The target is an MbtH protein from Rhodanobacteraceae, one of a family of small partners of nonribosomal peptide synthetases.

Target sequence: MSTGSRSSETLYEVVVNRDGQYSTWPVFKVLPQGWAKAGKQGAKAACLEFIGTAWTDMRPTSLGASVRR

The starting design is a helical minibinder of 82 residues: SPAIDRALRRVERIARENEGKPLEPYAVTIEIMLERIRTRPMSPARRRAILRQAERILTALLRQFGNIPSLRRLRAEVRRAQ

Modelled complex:
Amino acid sequence: MSTGSRSSETLYEVVVNRDGQYSTWPVFKVLPQGWAKAGKQGAKAACLEFIGTAWTDMRPTSLGASVRR
Amino acid sequence: SPAIDRALRRVERIARENEGKPLEPYAVTIEIMLERIRTRPMSPARRRAILRQAERILTALLRQFGNIPSLRRLRAEVRRAQ
């Protein structure tokens, strides 16, 4: 456990963009534009585990567009 | 577990290096994609597709946001894995 460690003190949330790509983000920061909450909060490790189950198909988006307007 | 600990360290590093930039969550996304390749068996075709997607995202981010050293390093890592 790190010295900063009241691990429950730093909560993360799982976030997802319109291309179906996942990330983690601290719950206390404003979400960046283009990202939405995906319904999981917790320690960063728990969020990464959730992503491992939720984002099973990391295939390129169909028809080739990965970054769009 | 050792895979989760490695993922935590890599995600924390790339997030710190890009803190406060609008590309920060994308940099974390790429690290998550790389950790999936390192930790789960998959077909060579699927592995290649994921690495190509990661490279496309990184190239687009570098074009959009400029020459960011942490992203160039990550793109080199993606290219080396291909």

The site on the target combines a strand running through Y22, S23, T24 and W25, a helix bearing L48 and I51, and a loop from W55 to P60. The binder's second helix spans these parts, while its third meets the loop. All structures here are computed, and the binding outcomes are predictions drawn from them rather than measurements. Each trial is compared with the reference, the best design so far.

## Trial 1: T29R/I32F/R40S

Looking at T29R/I32F/R40S, the predicted binding verdict is strongly unfavorable. In the reference, T29 and R40 hydrogen-bond to the backbone of target Y22 and G52, respectively, while I32 nestles against target L48, I51 and W55. The variant cannot be placed reliably, so crowding by the larger R29 and F32 is only a possible explanation.

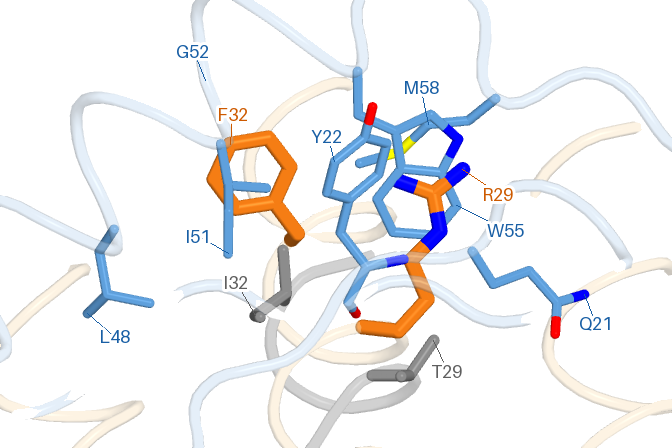
T29R and I32F laid onto the reference pose near target Y22, L48, I51 and W55, with old side chains gray, new ones orange and target residues blue. In every panel, a dashed line is a polar contact in that particular model; some don't hold up in repeat predictions, and the text doesn't count them.

## Trial 2: E24Y/R46E/L61R

Swap in E24Y/R46E/L61R and the design is predicted to bind far more strongly. Y24 keeps the contact with target W25 and adds a hydrogen bond to target T24. R46 pairs with target D57 but sits near the like charge of target R59, whereas E46 forms a salt bridge with that arginine. Position 61 makes no lasting contact, and the unchanged E19 gains a hydrogen bond to target Y12.

The new hydrogen bonds and the charge reversal probably help, though their shares cannot be separated. All three substitutions enter the reference.

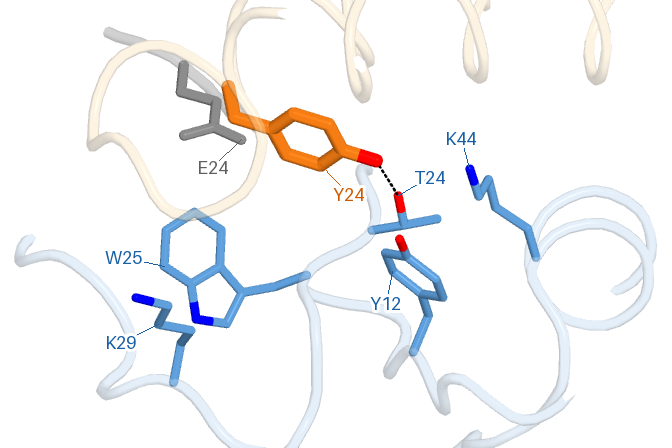
E24Y with target T24, W25 and K44.

## Trial 3: T29F/R36V/E46Q

Here's the takeaway for T29F/R36V/E46Q: predicted binding deteriorates. F29 and V36 both touch target W55, but their side chains cannot hydrogen-bond, and the links to the backbone of target Y22, W55 and T56 vanish. Neutral Q46 also loses the salt bridge. Nonpolar contact seems a poor replacement for this set of polar interactions.

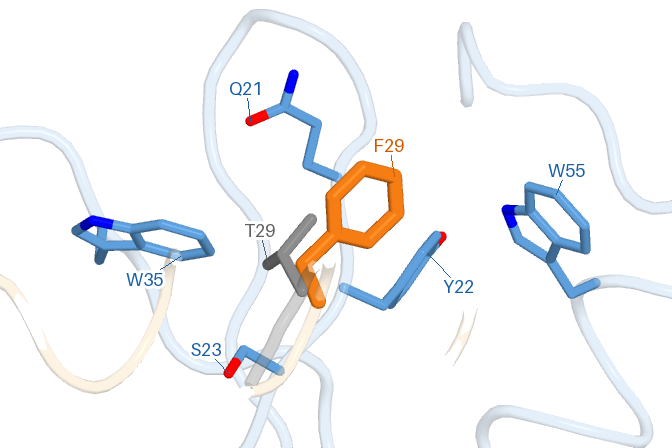
T29F with target Q21, Y22 and W55.

## Trial 4: I4L/E19D/Y24F

For I4L/E19D/Y24F, the computed verdict is very unfavorable. F24 still rests on target W25 but lacks the hydroxyl to bond to target T24. D19, one carbon shorter than glutamate, no longer reaches target Y12 and P26, and L4 only grazes the target helix. Even conservative substitutions can remove hydrogen bonds, plausibly the main cost here.

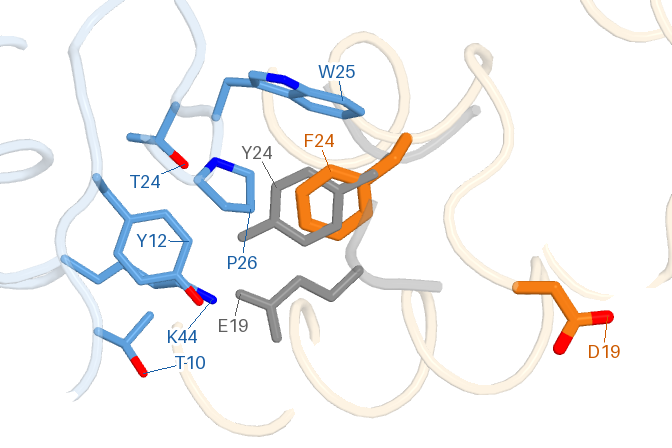
Y24F and E19D with target Y12, T24, W25 and P26.

## Trial 5: Y26N/V28A/R36L

With Y26N/V28A/R36L, the binder ends up much weaker in the prediction. The smaller N26 and A28 merely brush target W35 and S23, where their predecessors pack. L36 stays against target M58 but gives up the backbone hydrogen bonds. Thinner packing and lost polar anchoring probably both contribute.

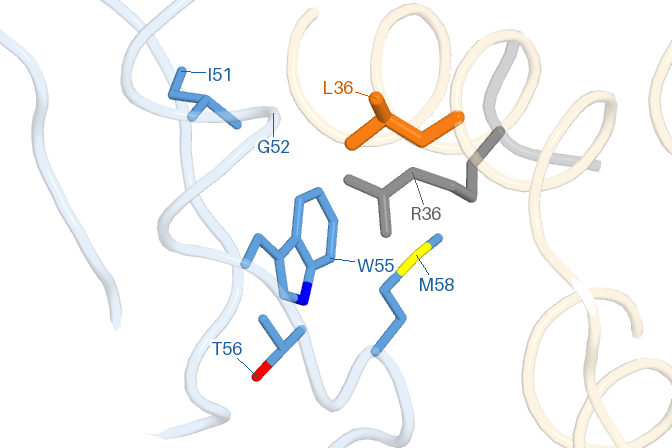
R36L with target G52, W55, T56 and M58.

## Trial 6: E12K/T29K/E46Y

The takeaway for E12K/T29K/E46Y is that modelled binding deteriorates sharply. Binder K29 trades the bond to target Y22 for a salt bridge with target D57, and Y46 trades its salt bridge for a bond to the backbone of target M58. K12 loses touch with target K44. The pose shifts, suggesting that the new contacts come at the expense of the original fit.

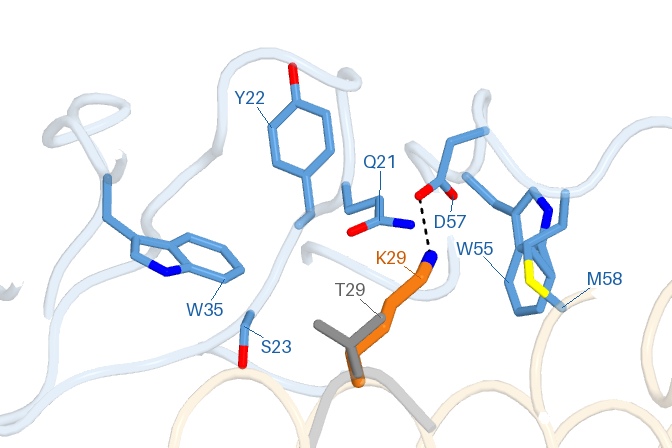
T29K with target Q21, Y22, W55 and D57.

## Trial 7: E19K/R40Y/E46Q

Looking at E19K/R40Y/E46Q, the predicted verdict is heavily unfavorable. None of the new side chains holds a stable contact. Gone are the hydrogen bonds from E19 to target Y12 and from R40 to target G52, along with the E46 salt bridge. Binder Y24 also loses its bond to target T24, so the cost may be spread widely.

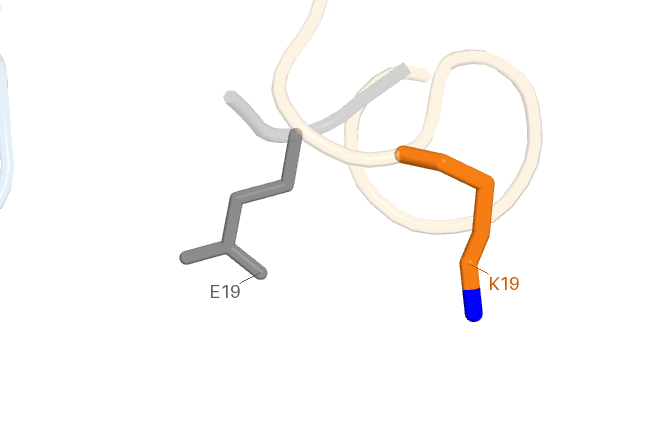
E19K, with the old binder laid onto the new pose and no target residue near enough to draw.

## Trial 8: E19R/P25D/E46Y

Swap in E19R/P25D/E46Y and the expected result is a weaker binder. D25 preserves the backbone hydrogen bond to target S23 and adds a bond to target W35, while Y46 bonds to target D57 and M58. However, R19 leaves target Y12, the salt bridge to target R59 disappears, and the binder shifts. The new bonds apparently fail to compensate.

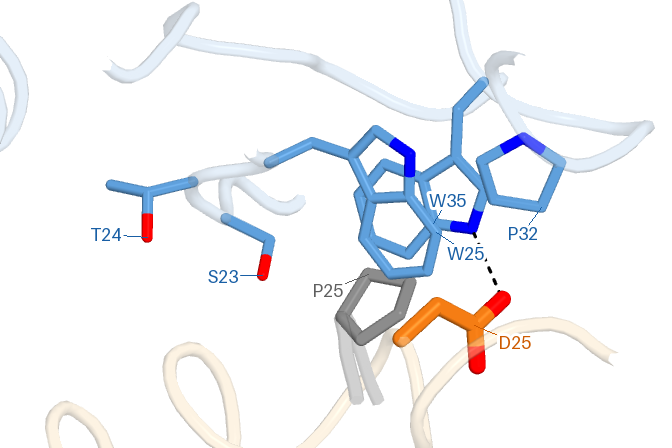
P25D with target S23, W25, P32 and W35.

## Trial 9: Y24A/P25T/I32L

For Y24A/P25T/I32L, the takeaway is a large fall in predicted binding. A24 has neither the ring to cover target W25 nor the hydroxyl to reach target T24. L32 retains only target I51 of isoleucine's three partners, a hint that branching matters as well as size. T25 keeps proline's contacts and adds others, making it a less obvious culprit.

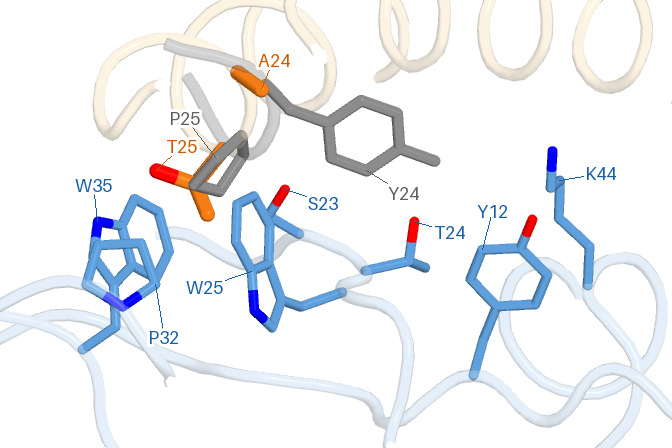
P25T and Y24A with target S23, T24, W25 and W35.

## Trial 10: E12Q/V28P/I32V

The computed verdict on E12Q/V28P/I32V is strongly unfavorable. Q12 loses target K44, and the shorter V32 loses target L48 while picking up target M58. P28 still touches target S23, but proline lacks the amide hydrogen that a helix uses for its own bonding, so it may strain the main binding helix.

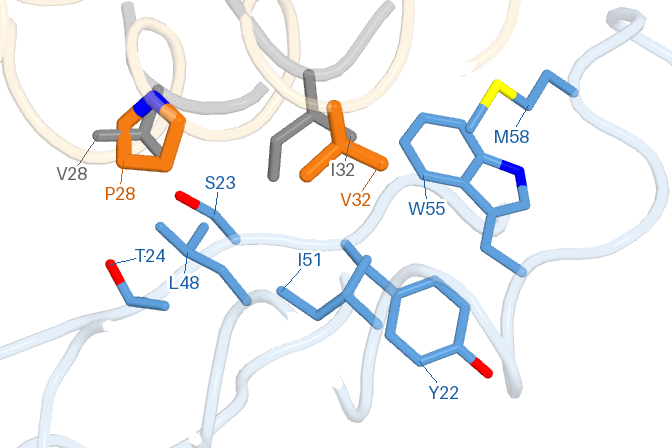
I32V and V28P with target S23, L48, I51 and W55.

## Trial 11: A7M/E35R/S70A

Bring in A7M/E35R/S70A and the design is predicted to bind more strongly. None of the three new residues touches the target consistently. Elsewhere, Y24 gains a hydrogen bond to target K44 as binder L8 and V11 release that lysine. The contacts do not clearly explain the gain, which may be indirect. This variant becomes the reference.

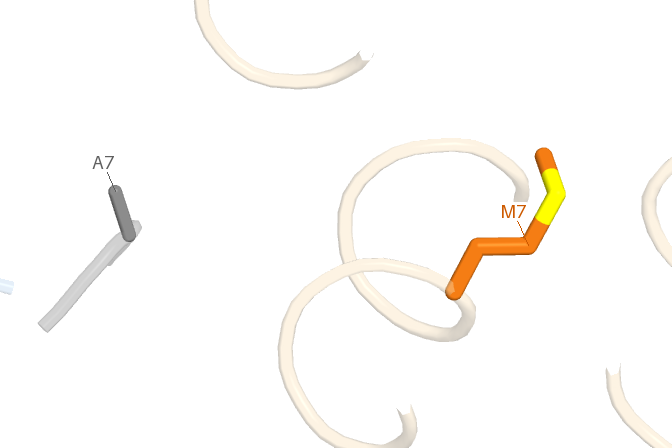
A7M, with the old binder laid onto the new pose and no target residue within drawing range.

## Trial 12: P22E/E46Q/Q53F

Here's the takeaway for P22E/E46Q/Q53F: modelled binding weakens. F53 extends the contact with target P60 to target Q21 and M58, and position 22 remains peripheral. Q46 again loses the salt bridge to target R59, a likely cost, although E46Q is never tested alone.

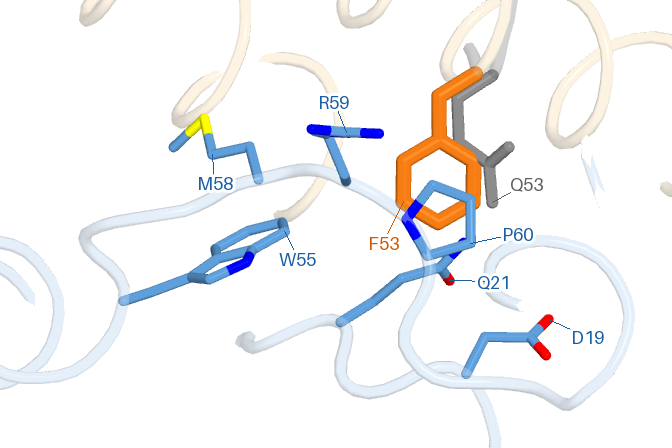
Q53F with target Q21, M58 and P60.

## Trial 13: E12F/R35S/R36M

Looking at E12F/R35S/R36M, the binding prediction is unfavorable. Binder positions 12 and 35 have no regular partner before or after. M36 lies against target W55 and M58 but cannot reproduce arginine's hydrogen bonds to the backbone. Y24 also loses both of its hydrogen bonds, so the damage may extend beyond the substituted sites.

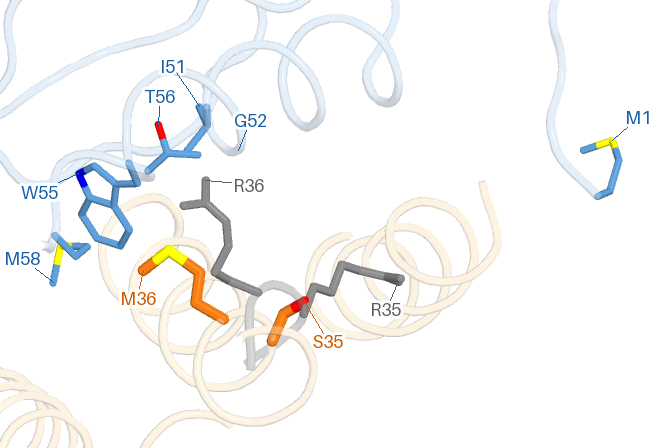
R36M and R35S with target W55, T56 and M58.

## Trial 14: I32V/Q53R/I57V

Swap in I32V/Q53R/I57V and the design is expected to bind much like the reference, which stays in place. R53 adds hydrogen bonds to the backbone of target D19, M58 and R59, while V32 loses target L48 and position 57 still only skims target Q21. Gains and losses may cancel, or each may be small.

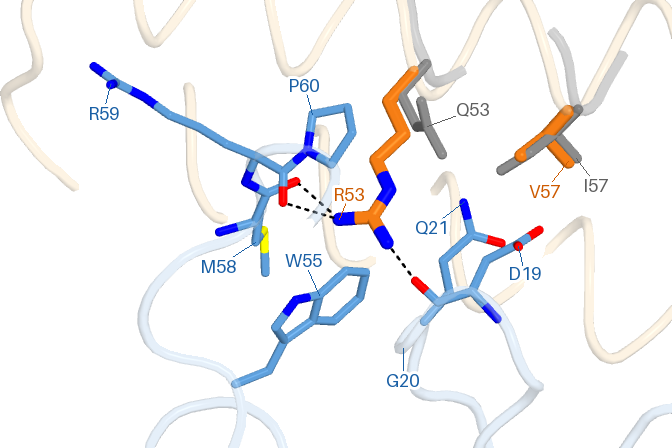
Q53R and I57V with target D19, Q21, M58, R59 and P60.

## Trial 15: R40W/E46D/A49L

The takeaway for R40W/E46D/A49L is that predicted binding holds about steady, and the reference is kept. W40 settles against target T56 and M58, where arginine makes little contact. That may offset D46 touching target R59 without a salt bridge. Position 49 remains at the edge of the interface.

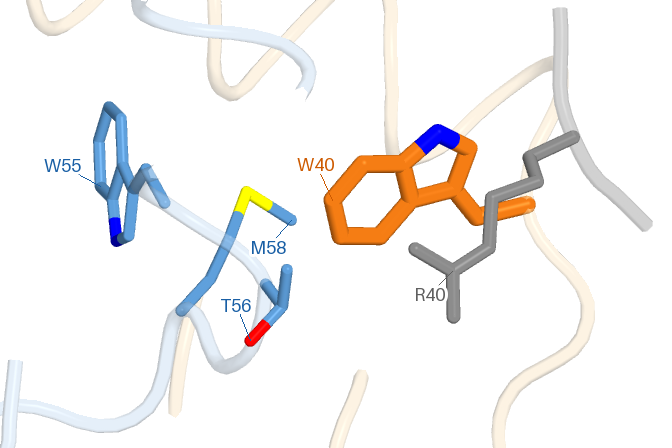
R40W with target W55, T56 and M58.

## Trial 16: R36N/E46D/Q53N

For R36N/E46D/Q53N, the computed verdict is neutral, leaving the reference unchanged. N36 loses the backbone bonds but still touches target M58, and this time D46 keeps the salt bridge. N53 adds hydrogen bonds to target Q21 and the backbone of target M58, perhaps making up the loss. Arginine at binder position 36 thus appears replaceable in some settings.

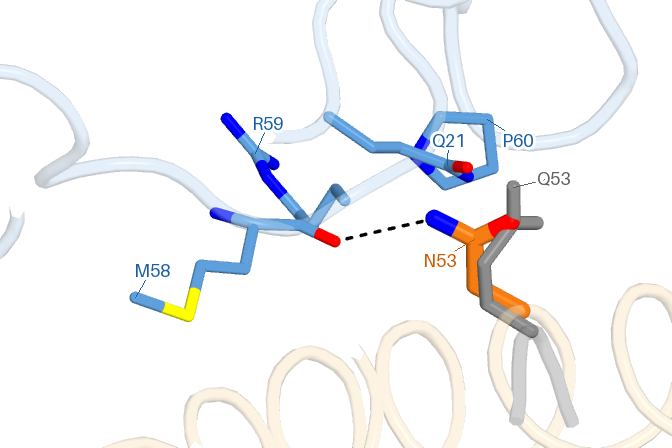
Q53N with target Q21, M58 and P60.

## What the target wants

The best design comes from trial 11 and carries E24Y/R46E/L61R plus A7M/E35R/S70A. It is predicted to bind far better than the start, with a confidently modelled interface.

Final sequence: SPAIDRMLRRVERIARENEGKPLYPYAVTIEIMLRRIRTRPMSPAERRAILRQAERILTARLRQFGNIPALRRLRAEVRRAQ

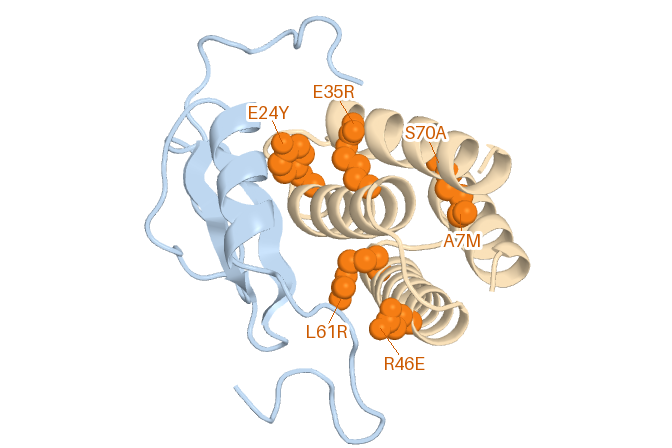
The whole final complex, with the target pale blue, the binder pale orange and side chains that differ from the start as orange spheres.

The predictions favor a second helix that combines close packing with specific hydrogen bonds. Y24 offers a ring to target W25 and a hydroxyl to target T24 and K44, while P25, Y26 and V28 cover target S23, W25 and W35. Small, polar T29 reaches the strand backbone, and branched I32 fits among target L48, I51 and W55, with valine tolerated in one combination.

Around this core, the predictions favor glutamate at binder position 19 facing target Y12, an acid at 46 facing target R59, and hydrogen-bond donors to the target loop's backbone, from R36 or perhaps position 53. Because substitutions always come in groups, the cautions are inferences. The predictions argue against large side chains at binder position 29, proline at 28, shorter or positive residues at 19, loss of the hydroxyl at 24, purely nonpolar residues at 36, and removal of the negative charge at 46.